# Fitting a minibinder to a DUF3168 domain-containing protein

How does a small helical binder cover a surface where greasy side chains lie beside charged ones? Hydrophobic groups favor burial, while charges give up their water reluctantly unless offered a partner. That was the problem posed by the strands and loops of this site on our target, a DUF3168 domain-containing protein.

Here was the target: MDEVFWALLSGSSAVQSLVGERIFWGIAPQSAGLPYLVLNIISATDNPHMQGAGGFFQYRVQVDSYGADRSAARTLSRAVRGEINGTRAGEIRLILFDAEREIFESGADGRPFRISQDYIVTWRPDHG

And here was the starting binder: SSEEEEERAEKKTRKGLKKLGVTDEKLIEAVLAEVMDGKFVRAAAEMPPEEIEIFLNLVLAKLQ

Folding the sequences together gives this model.
């Protein structure tokens, strides 16, 4: 799942024009320039009862858009949502936007602005 | 065409909701608004029954 999800973002012209290759699972390097994306799998749920032996999985993926100011973080978050919300791609059967939170860090202690988005990813291994 | 996709998406959504036992007209219309006015028309039109049921359960959970 994670390789396909990363490839959707890295292959997007809209996203790439903003962050280039600065799309990181888990944690960004300290030297990473802004803006950048950080991706985290918050939960994963197996749902085999509905589908028998070839069951579906549900992942909750948090996508954090980091910007030097609030506008940059918002622009990046909108580019991400516009690219992946409602997308079907191979074993990813659907990406559904679930929630968004703006994290006010105000640049205190040099911290960037962050918008966190939650996506529900329906995954079926061996599909396609 | 987008019109054909909208018809397929609506038909599949209504059929899926019926199979899930949803009979409340206000809830049906709220789900349709999410599918048809959101970015999911093409996805819903393409989904097989097992996938759309999963999708509709997620939409229902969000609305309730």
């Amino acid at each position: 799942m994670d390789e396909v999800f990363w490839a959707l973002l890295s292959g997007s012209s809209a996203v790439q024009s903003l962050v280039g290759e600065r799309i990181f699972w888990g944690i960004a390097p300290q030297s990473a320039g802004l803006p950048y994306l950080v991706l985290n799998i918050i939960s994963a749920t197996d749902n085999p009862h509905m589908q028998g032996a070839g069951g579906f999985f549900q992942y909750r993926v948090q996508v954090d858009s980091y910007g030097a100011d609030r506008s940059a973080a918002r622009t990046l978050s909108r580019a991400v949502r516009g690219e992946i919300n409602g997308t079907r791609a191979g074993e990813i059967r659907l990406i559904l936007f679930d929630a968004e939170r703006e994290i006010f860090e105000s640049g205190a202690d040099g911290r960037p602005f962050r918008i966190s988005q939650d996506y529900i990813v329906t995954w079926r291994p061996d599909h396609g | 065409s987008s019109e054909e996709e909208e018809e397929r998406a609506e038909k599949k959504t209504r059929k899926g909701l019926k199979k899930l036992g949803v009979t409340d007209e206000k809830l049906i219309e709220a789900v349709l608004a999410e599918v048809m006015d959101g970015k999911f028309v093409r996805a819903a039109a393409e989904m097989p029954p097992e996938e759309i049921e999963i999708f509709l359960n997620l939409v229902l959970a969000k609305l309730q």

Every structure and outcome here came from computational prediction, with no laboratory measurement behind it. Each round mutated the current lead, the best design so far. I'll label target residues as such; all others belong to the binder.

## Helix 4 and the loop before it

Round one put serine in place of Pro48, alanine in place of Ile54 and isoleucine in place of Leu58. The loop proline had grazed target Arg88; on helix 4, Ile54 had touched target Phe56, and Leu58 target Leu96 and Ile120. With these mutations, predicted binding appeared greatly diminished. No reliable pose emerged, perhaps because two hydrophobic contacts were reshaped together.

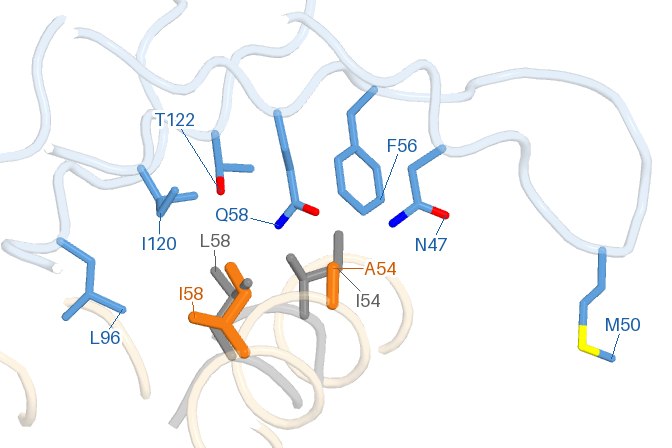
Isoleucine at 58 and alanine at 54 near target Phe56 and Leu96, with old side chains gray, new ones orange and target residues blue. In every panel, a dashed line is a polar contact in that particular model; the description keeps to bonds found in a majority of the models.

Round two tried aspartate in place of Pro48, at the fringe of target Arg88. Next to the current lead, this variant was predicted to bind better, and it took over. Asp48 formed a salt bridge with target Arg124, suggesting that an acid suited this arginine-rich edge. Lys39 also gained packing against target Gly86 and hydrogen bonds to target Thr87 and the backbone of target Glu83.

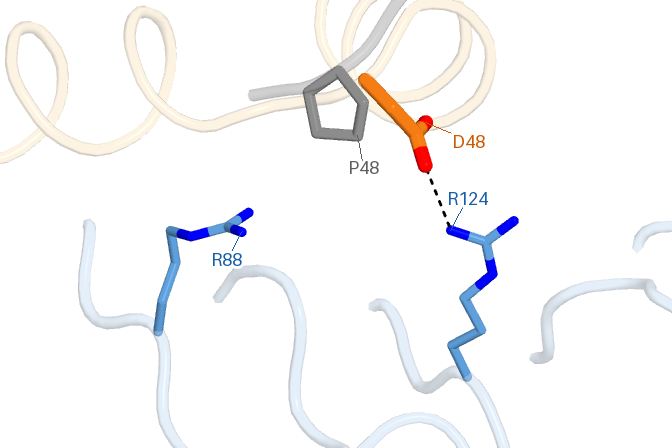
Aspartate in place of Pro48, near target Arg88 and Arg124.

Round three put glutamate in place of Ala43, tryptophan in place of Glu51 and tyrosine in place of Leu58. Ala43, on helix 3, had rested against target Arg88, Glu51 had paired with target Arg88, Arg93 and Arg124, and Leu58 had covered target Leu96 and Ile120. Modelled engagement likely faded sharply. The binder could not be placed confidently; crowding and lost salt bridges were both plausible causes.

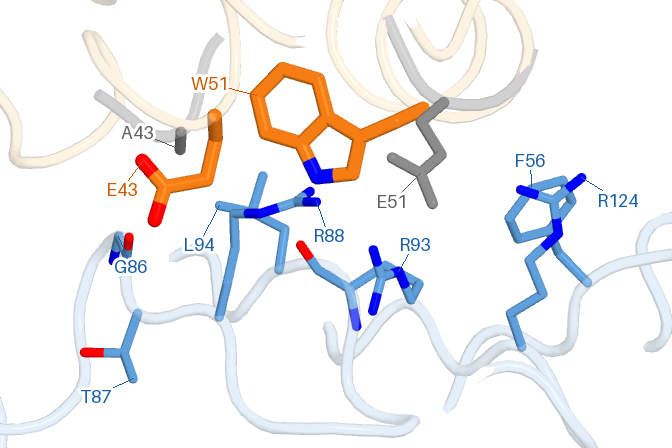
Tryptophan at 51 and glutamate at 43, overlaid on the earlier pose near target Arg88, Arg93 and Arg124.

Round four brought serine in place of Asp48, alanine in place of Ile52 and glutamine in place of Ile54. Asp48 had bridged to target Arg124 and Ile54 had met target Phe56, while Ile52 had no regular partner. The combination seemed strongly unfavorable to predicted binding. It gave no dependable pose, possibly because a charge and hydrophobic surface disappeared together.

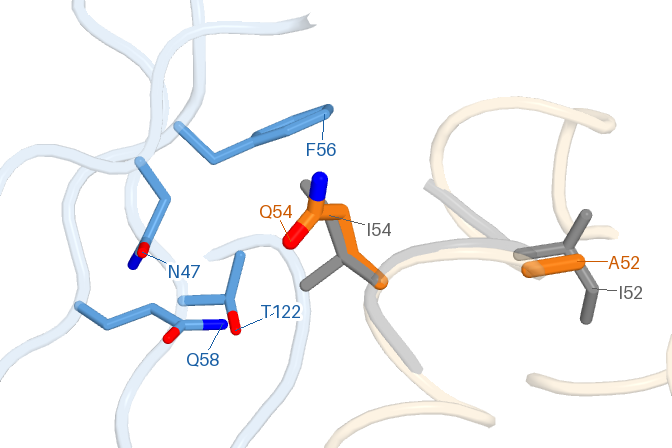
Glutamine at 54 and alanine at 52, with target Phe56 and Gln58.

Round five put arginine in place of Met36, aspartate in place of Glu50 and glutamine in place of Ile54. Met36, on helix 2, had made no lasting target contact; the others had touched target Phe56, with Glu50 also bridging to target Arg124. The set appeared to impair computed binding. Arg36 found no partner, Asp50 kept only the packing, Gln54 shifted to target Met50, and Phe40 lost target Leu94. Poorer hydrophobic packing may have been responsible.

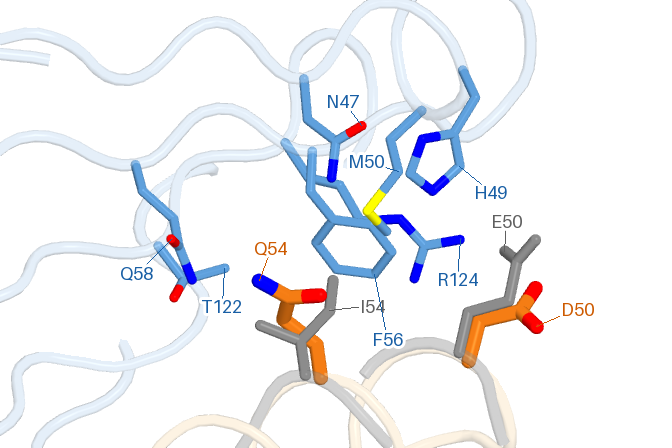
Glutamine at 54 and aspartate at 50, near target Met50, Phe56 and Arg124.

## The flanks of the hydrophobic patch

Round six tried isoleucine in place of Lys39, leucine in place of Glu50 and valine in place of Lys62. Lys39, on helix 3, had hydrogen-bonded to the target's Thr87 and its backbone at Gly82 and Glu83. Glu50 had met target Phe56 and Arg124, and Lys62, on helix 4, the backbone of target Phe97. With these mutations, predicted binding appeared much diminished. Ile39 and Leu50 still packed, but Val62 lost contact and Phe40 left target Leu94. Hydrocarbon side chains cannot replace hydrogen bonds, which probably contributed.

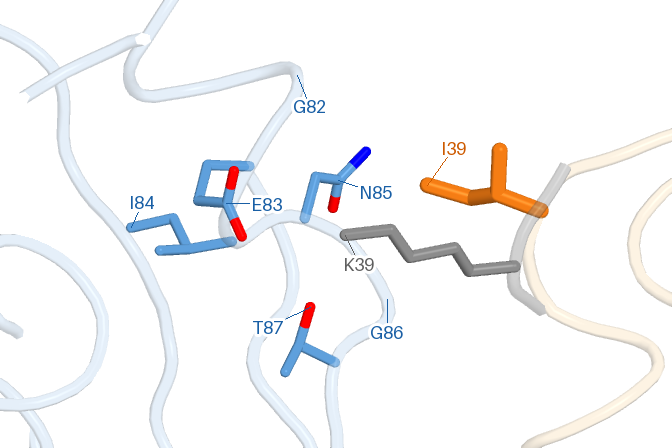
Isoleucine in place of Lys39, near target Asn85, Gly86 and Thr87.

Round seven put phenylalanine in place of Glu34 on helix 2, proline in place of Val41 on helix 3 and valine in place of Ile54. Only Ile54 had steadily touched the target, at Phe56. This variant was predicted to bind better than the current lead, and all three mutations were carried forward. Phe34 reached target Leu96, Val54 kept target Phe56, and Pro41 had no steady contact. Leu58 added target Gln58, while Lys62 traded target Phe97 for a backbone hydrogen bond and salt bridge with target Asp98. Wider hydrophobic coverage may have helped, though no mutation could be credited alone.

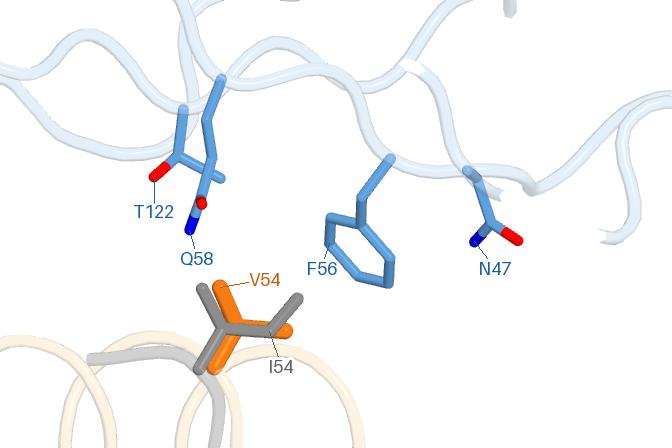
Valine in place of Ile54, near target Phe56 and Gln58.

## The arginine cluster

Round eight tried tyrosine in place of Glu51, which had lain against target Phe56 and paired with target Arg88, Arg93 and Arg124. Modelled engagement likely fell steeply. No trustworthy pose remained, and I would infer that a bulky, neutral ring could not stand in for an acid among those positive charges.

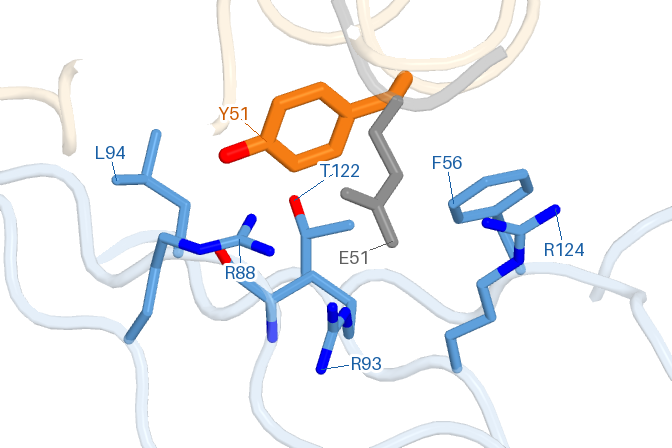
Tyrosine in place of Glu51, overlaid on the earlier pose near target Arg88, Arg93 and Arg124.

Round nine brought arginine in place of both Phe34 and Glu50, and serine in place of Glu51. Phe34 had covered target Leu96, and the glutamates had faced the target's Phe56 and arginines. This seemed highly unfavorable to predicted binding. The complex was left uncertain, plausibly because positive charge now confronted positive charge, although lost packing could also have mattered.

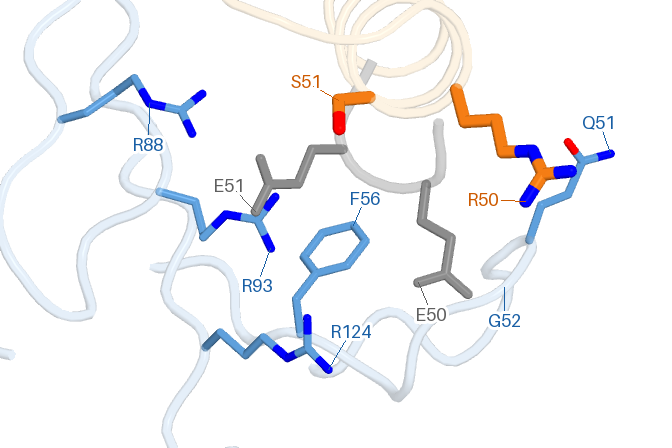
Serine at 51 and arginine at 50, near target Phe56, Arg93 and Arg124.

Round ten isolated aspartate in place of Glu50, the neighbor of target Phe56 and Arg124. It appeared to have essentially no effect on computed binding, and was not kept. The shorter acid still touched target Phe56 but lost the salt bridge, which was apparently dispensable, perhaps because Asp48 and Glu51 also paired with target Arg124.

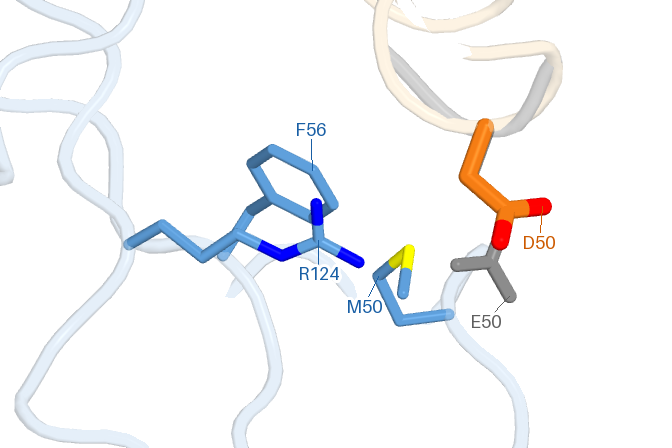
Aspartate in place of Glu50, near target Phe56 and Arg124.

## The target's strands and adjoining loop

Round eleven put aspartate in place of Phe55, which had reached from helix 4 to target Leu94. In its presence, predicted binding appeared severely diminished. No convincing pose was found, consistent with the cost of pressing a charge against a leucine.

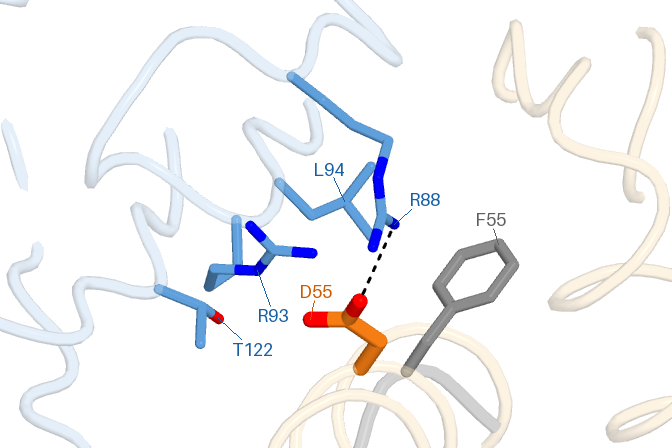
Aspartate in place of Phe55, near target Leu94.

Round twelve tried asparagine in place of Ala43, glycine in place of Asp48 and proline in place of Leu58. Ala43 had touched target Arg88, Asp48 target Arg124, and Leu58 target Gln58, Leu96 and Ile120. Next to the current lead, the variant was predicted to bind far worse. Its placement was unresolved; proline may have disrupted helix 4, but its effect could not be separated from the others.

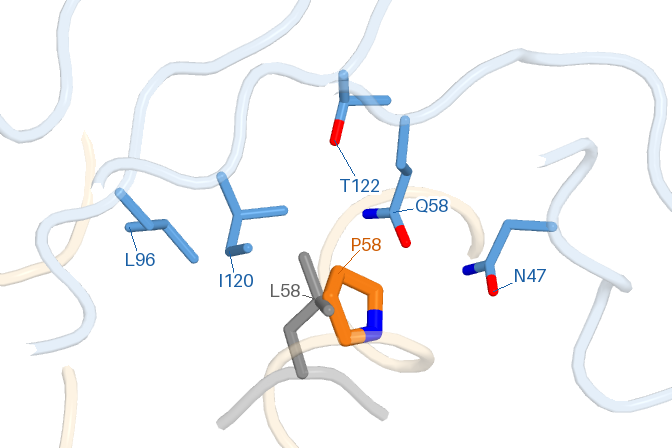
Proline in place of Leu58, near target Gln58, Leu96 and Ile120.

Round thirteen put arginine in place of Lys62, the partner of target Asp98. Modelled engagement likely remained steady, and lysine stayed. Arginine kept the salt bridge and backbone hydrogen bond, adding packing against target Asp98 and a bond to the backbone of target Phe97. Those extras brought no evident gain, so either positive side chain seemed sufficient.

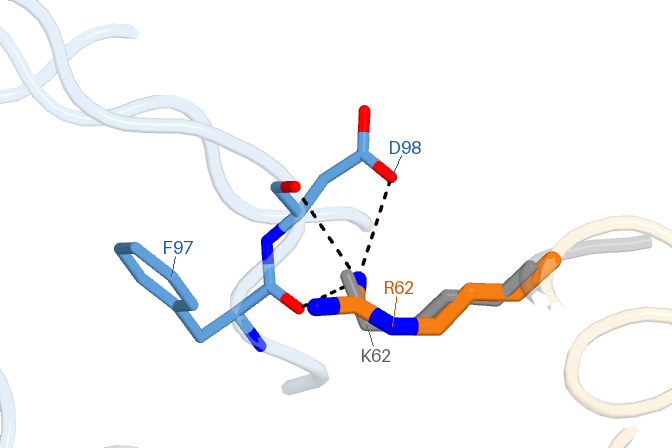
Arginine in place of Lys62, near target Phe97 and Asp98.

Round fourteen brought alanine in place of Met36, tyrosine in place of Phe40 and glutamate in place of Val54. Met36 had lacked a steady partner, Phe40 had nestled among target Asn85, Gly86, Leu94 and Leu96, and Val54 had touched target Phe56. Together they seemed very unfavorable to predicted binding. No reliable arrangement emerged, perhaps because polar groups had entered two hydrophobic contacts.

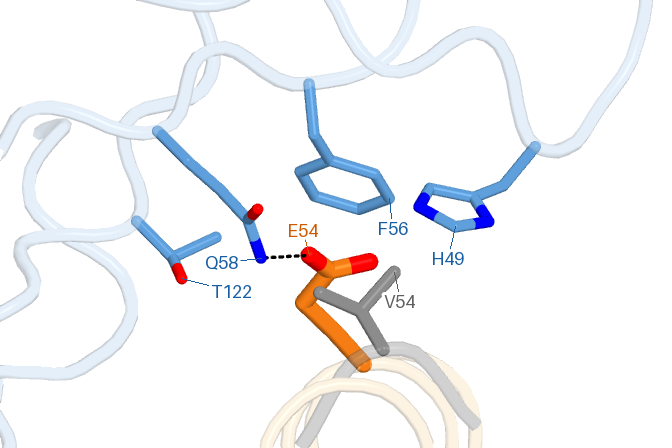
Glutamate in place of Val54, near target Phe56 and Gln58.

Round fifteen tried glutamine in place of Ala43, which had sat against target Arg88. This appeared to impair computed binding severely. Gln43 packed against target Gly86 and Arg88 and hydrogen-bonded to that glycine's backbone, yet Phe40 lost target Leu94, as in rounds five and six. The larger side chain may have wedged helix 3 away from more valuable packing.

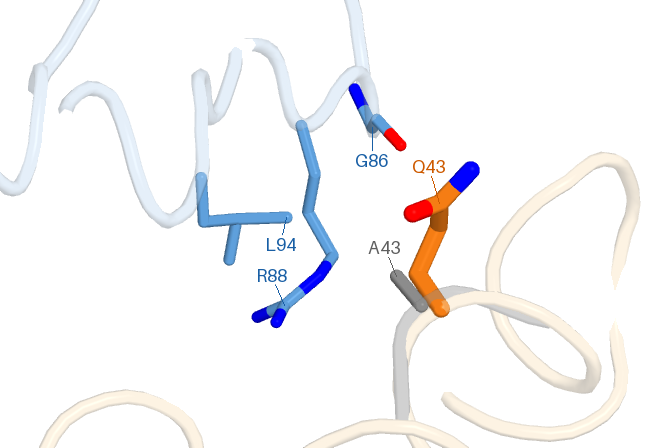
Glutamine in place of Ala43, near target Gly86, Arg88 and Leu94.

Round sixteen put valine in place of Phe55, the cover for target Leu94. With valine present, predicted binding appeared greatly diminished, and the pose was uncertain. Since aspartate had also fared badly, this position probably needed size as well as hydrophobicity.

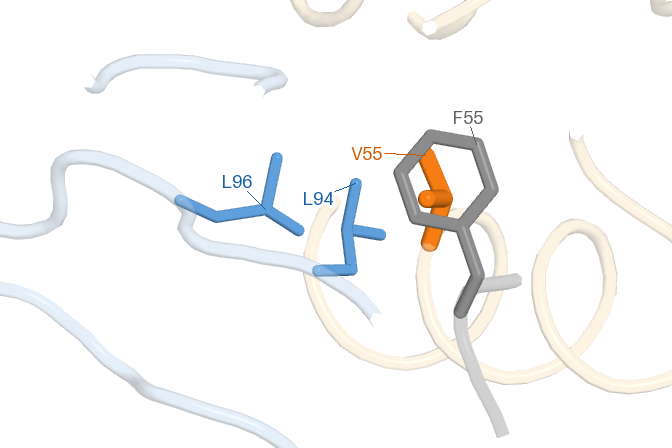
Valine in place of Phe55, near target Leu94 and Leu96.

## The whole interface

The best design overall came from round seven and was predicted to bind far better than the start, with a confidently modelled interface. It carried Phe34, Pro41, Asp48 and Val54.

Its sequence was: SSEEEEERAEKKTRKGLKKLGVTDEKLIEAVLAFVMDGKFPRAAAEMDPEEIEVFLNLVLAKLQ

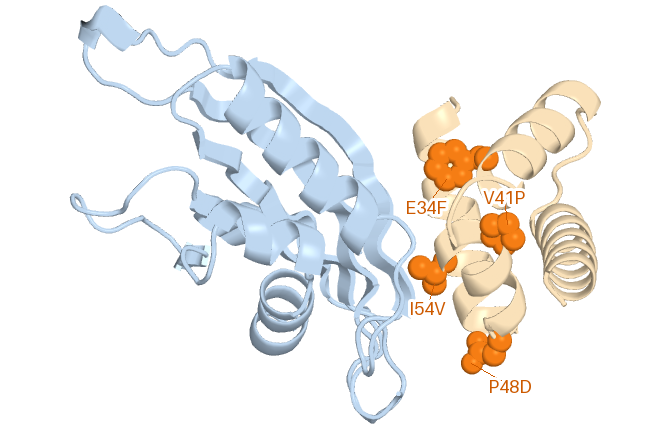
The final complex, with the target pale blue, the binder pale orange and side chains that differ from the start as orange spheres.

So what did this target want? The predictions favored hydrophobic cover for target Leu94 and Leu96 from Phe34, Phe40, Met47, Phe55 and Leu58, with the clearest evidence for the large ring at 55, and valine or isoleucine at 54 against target Phe56. They favored acids at 48 and 51 facing the target's arginines, while either acid served at 50. At the edges, they favored a small residue at 43, lysine or arginine at 62 and, less certainly, a hydrogen-bond donor at 39. They argued against enlarging Ala43, shrinking Phe55, giving up the acid at 51 and, mostly from combined mutations, bringing polar groups into the hydrophobic contacts.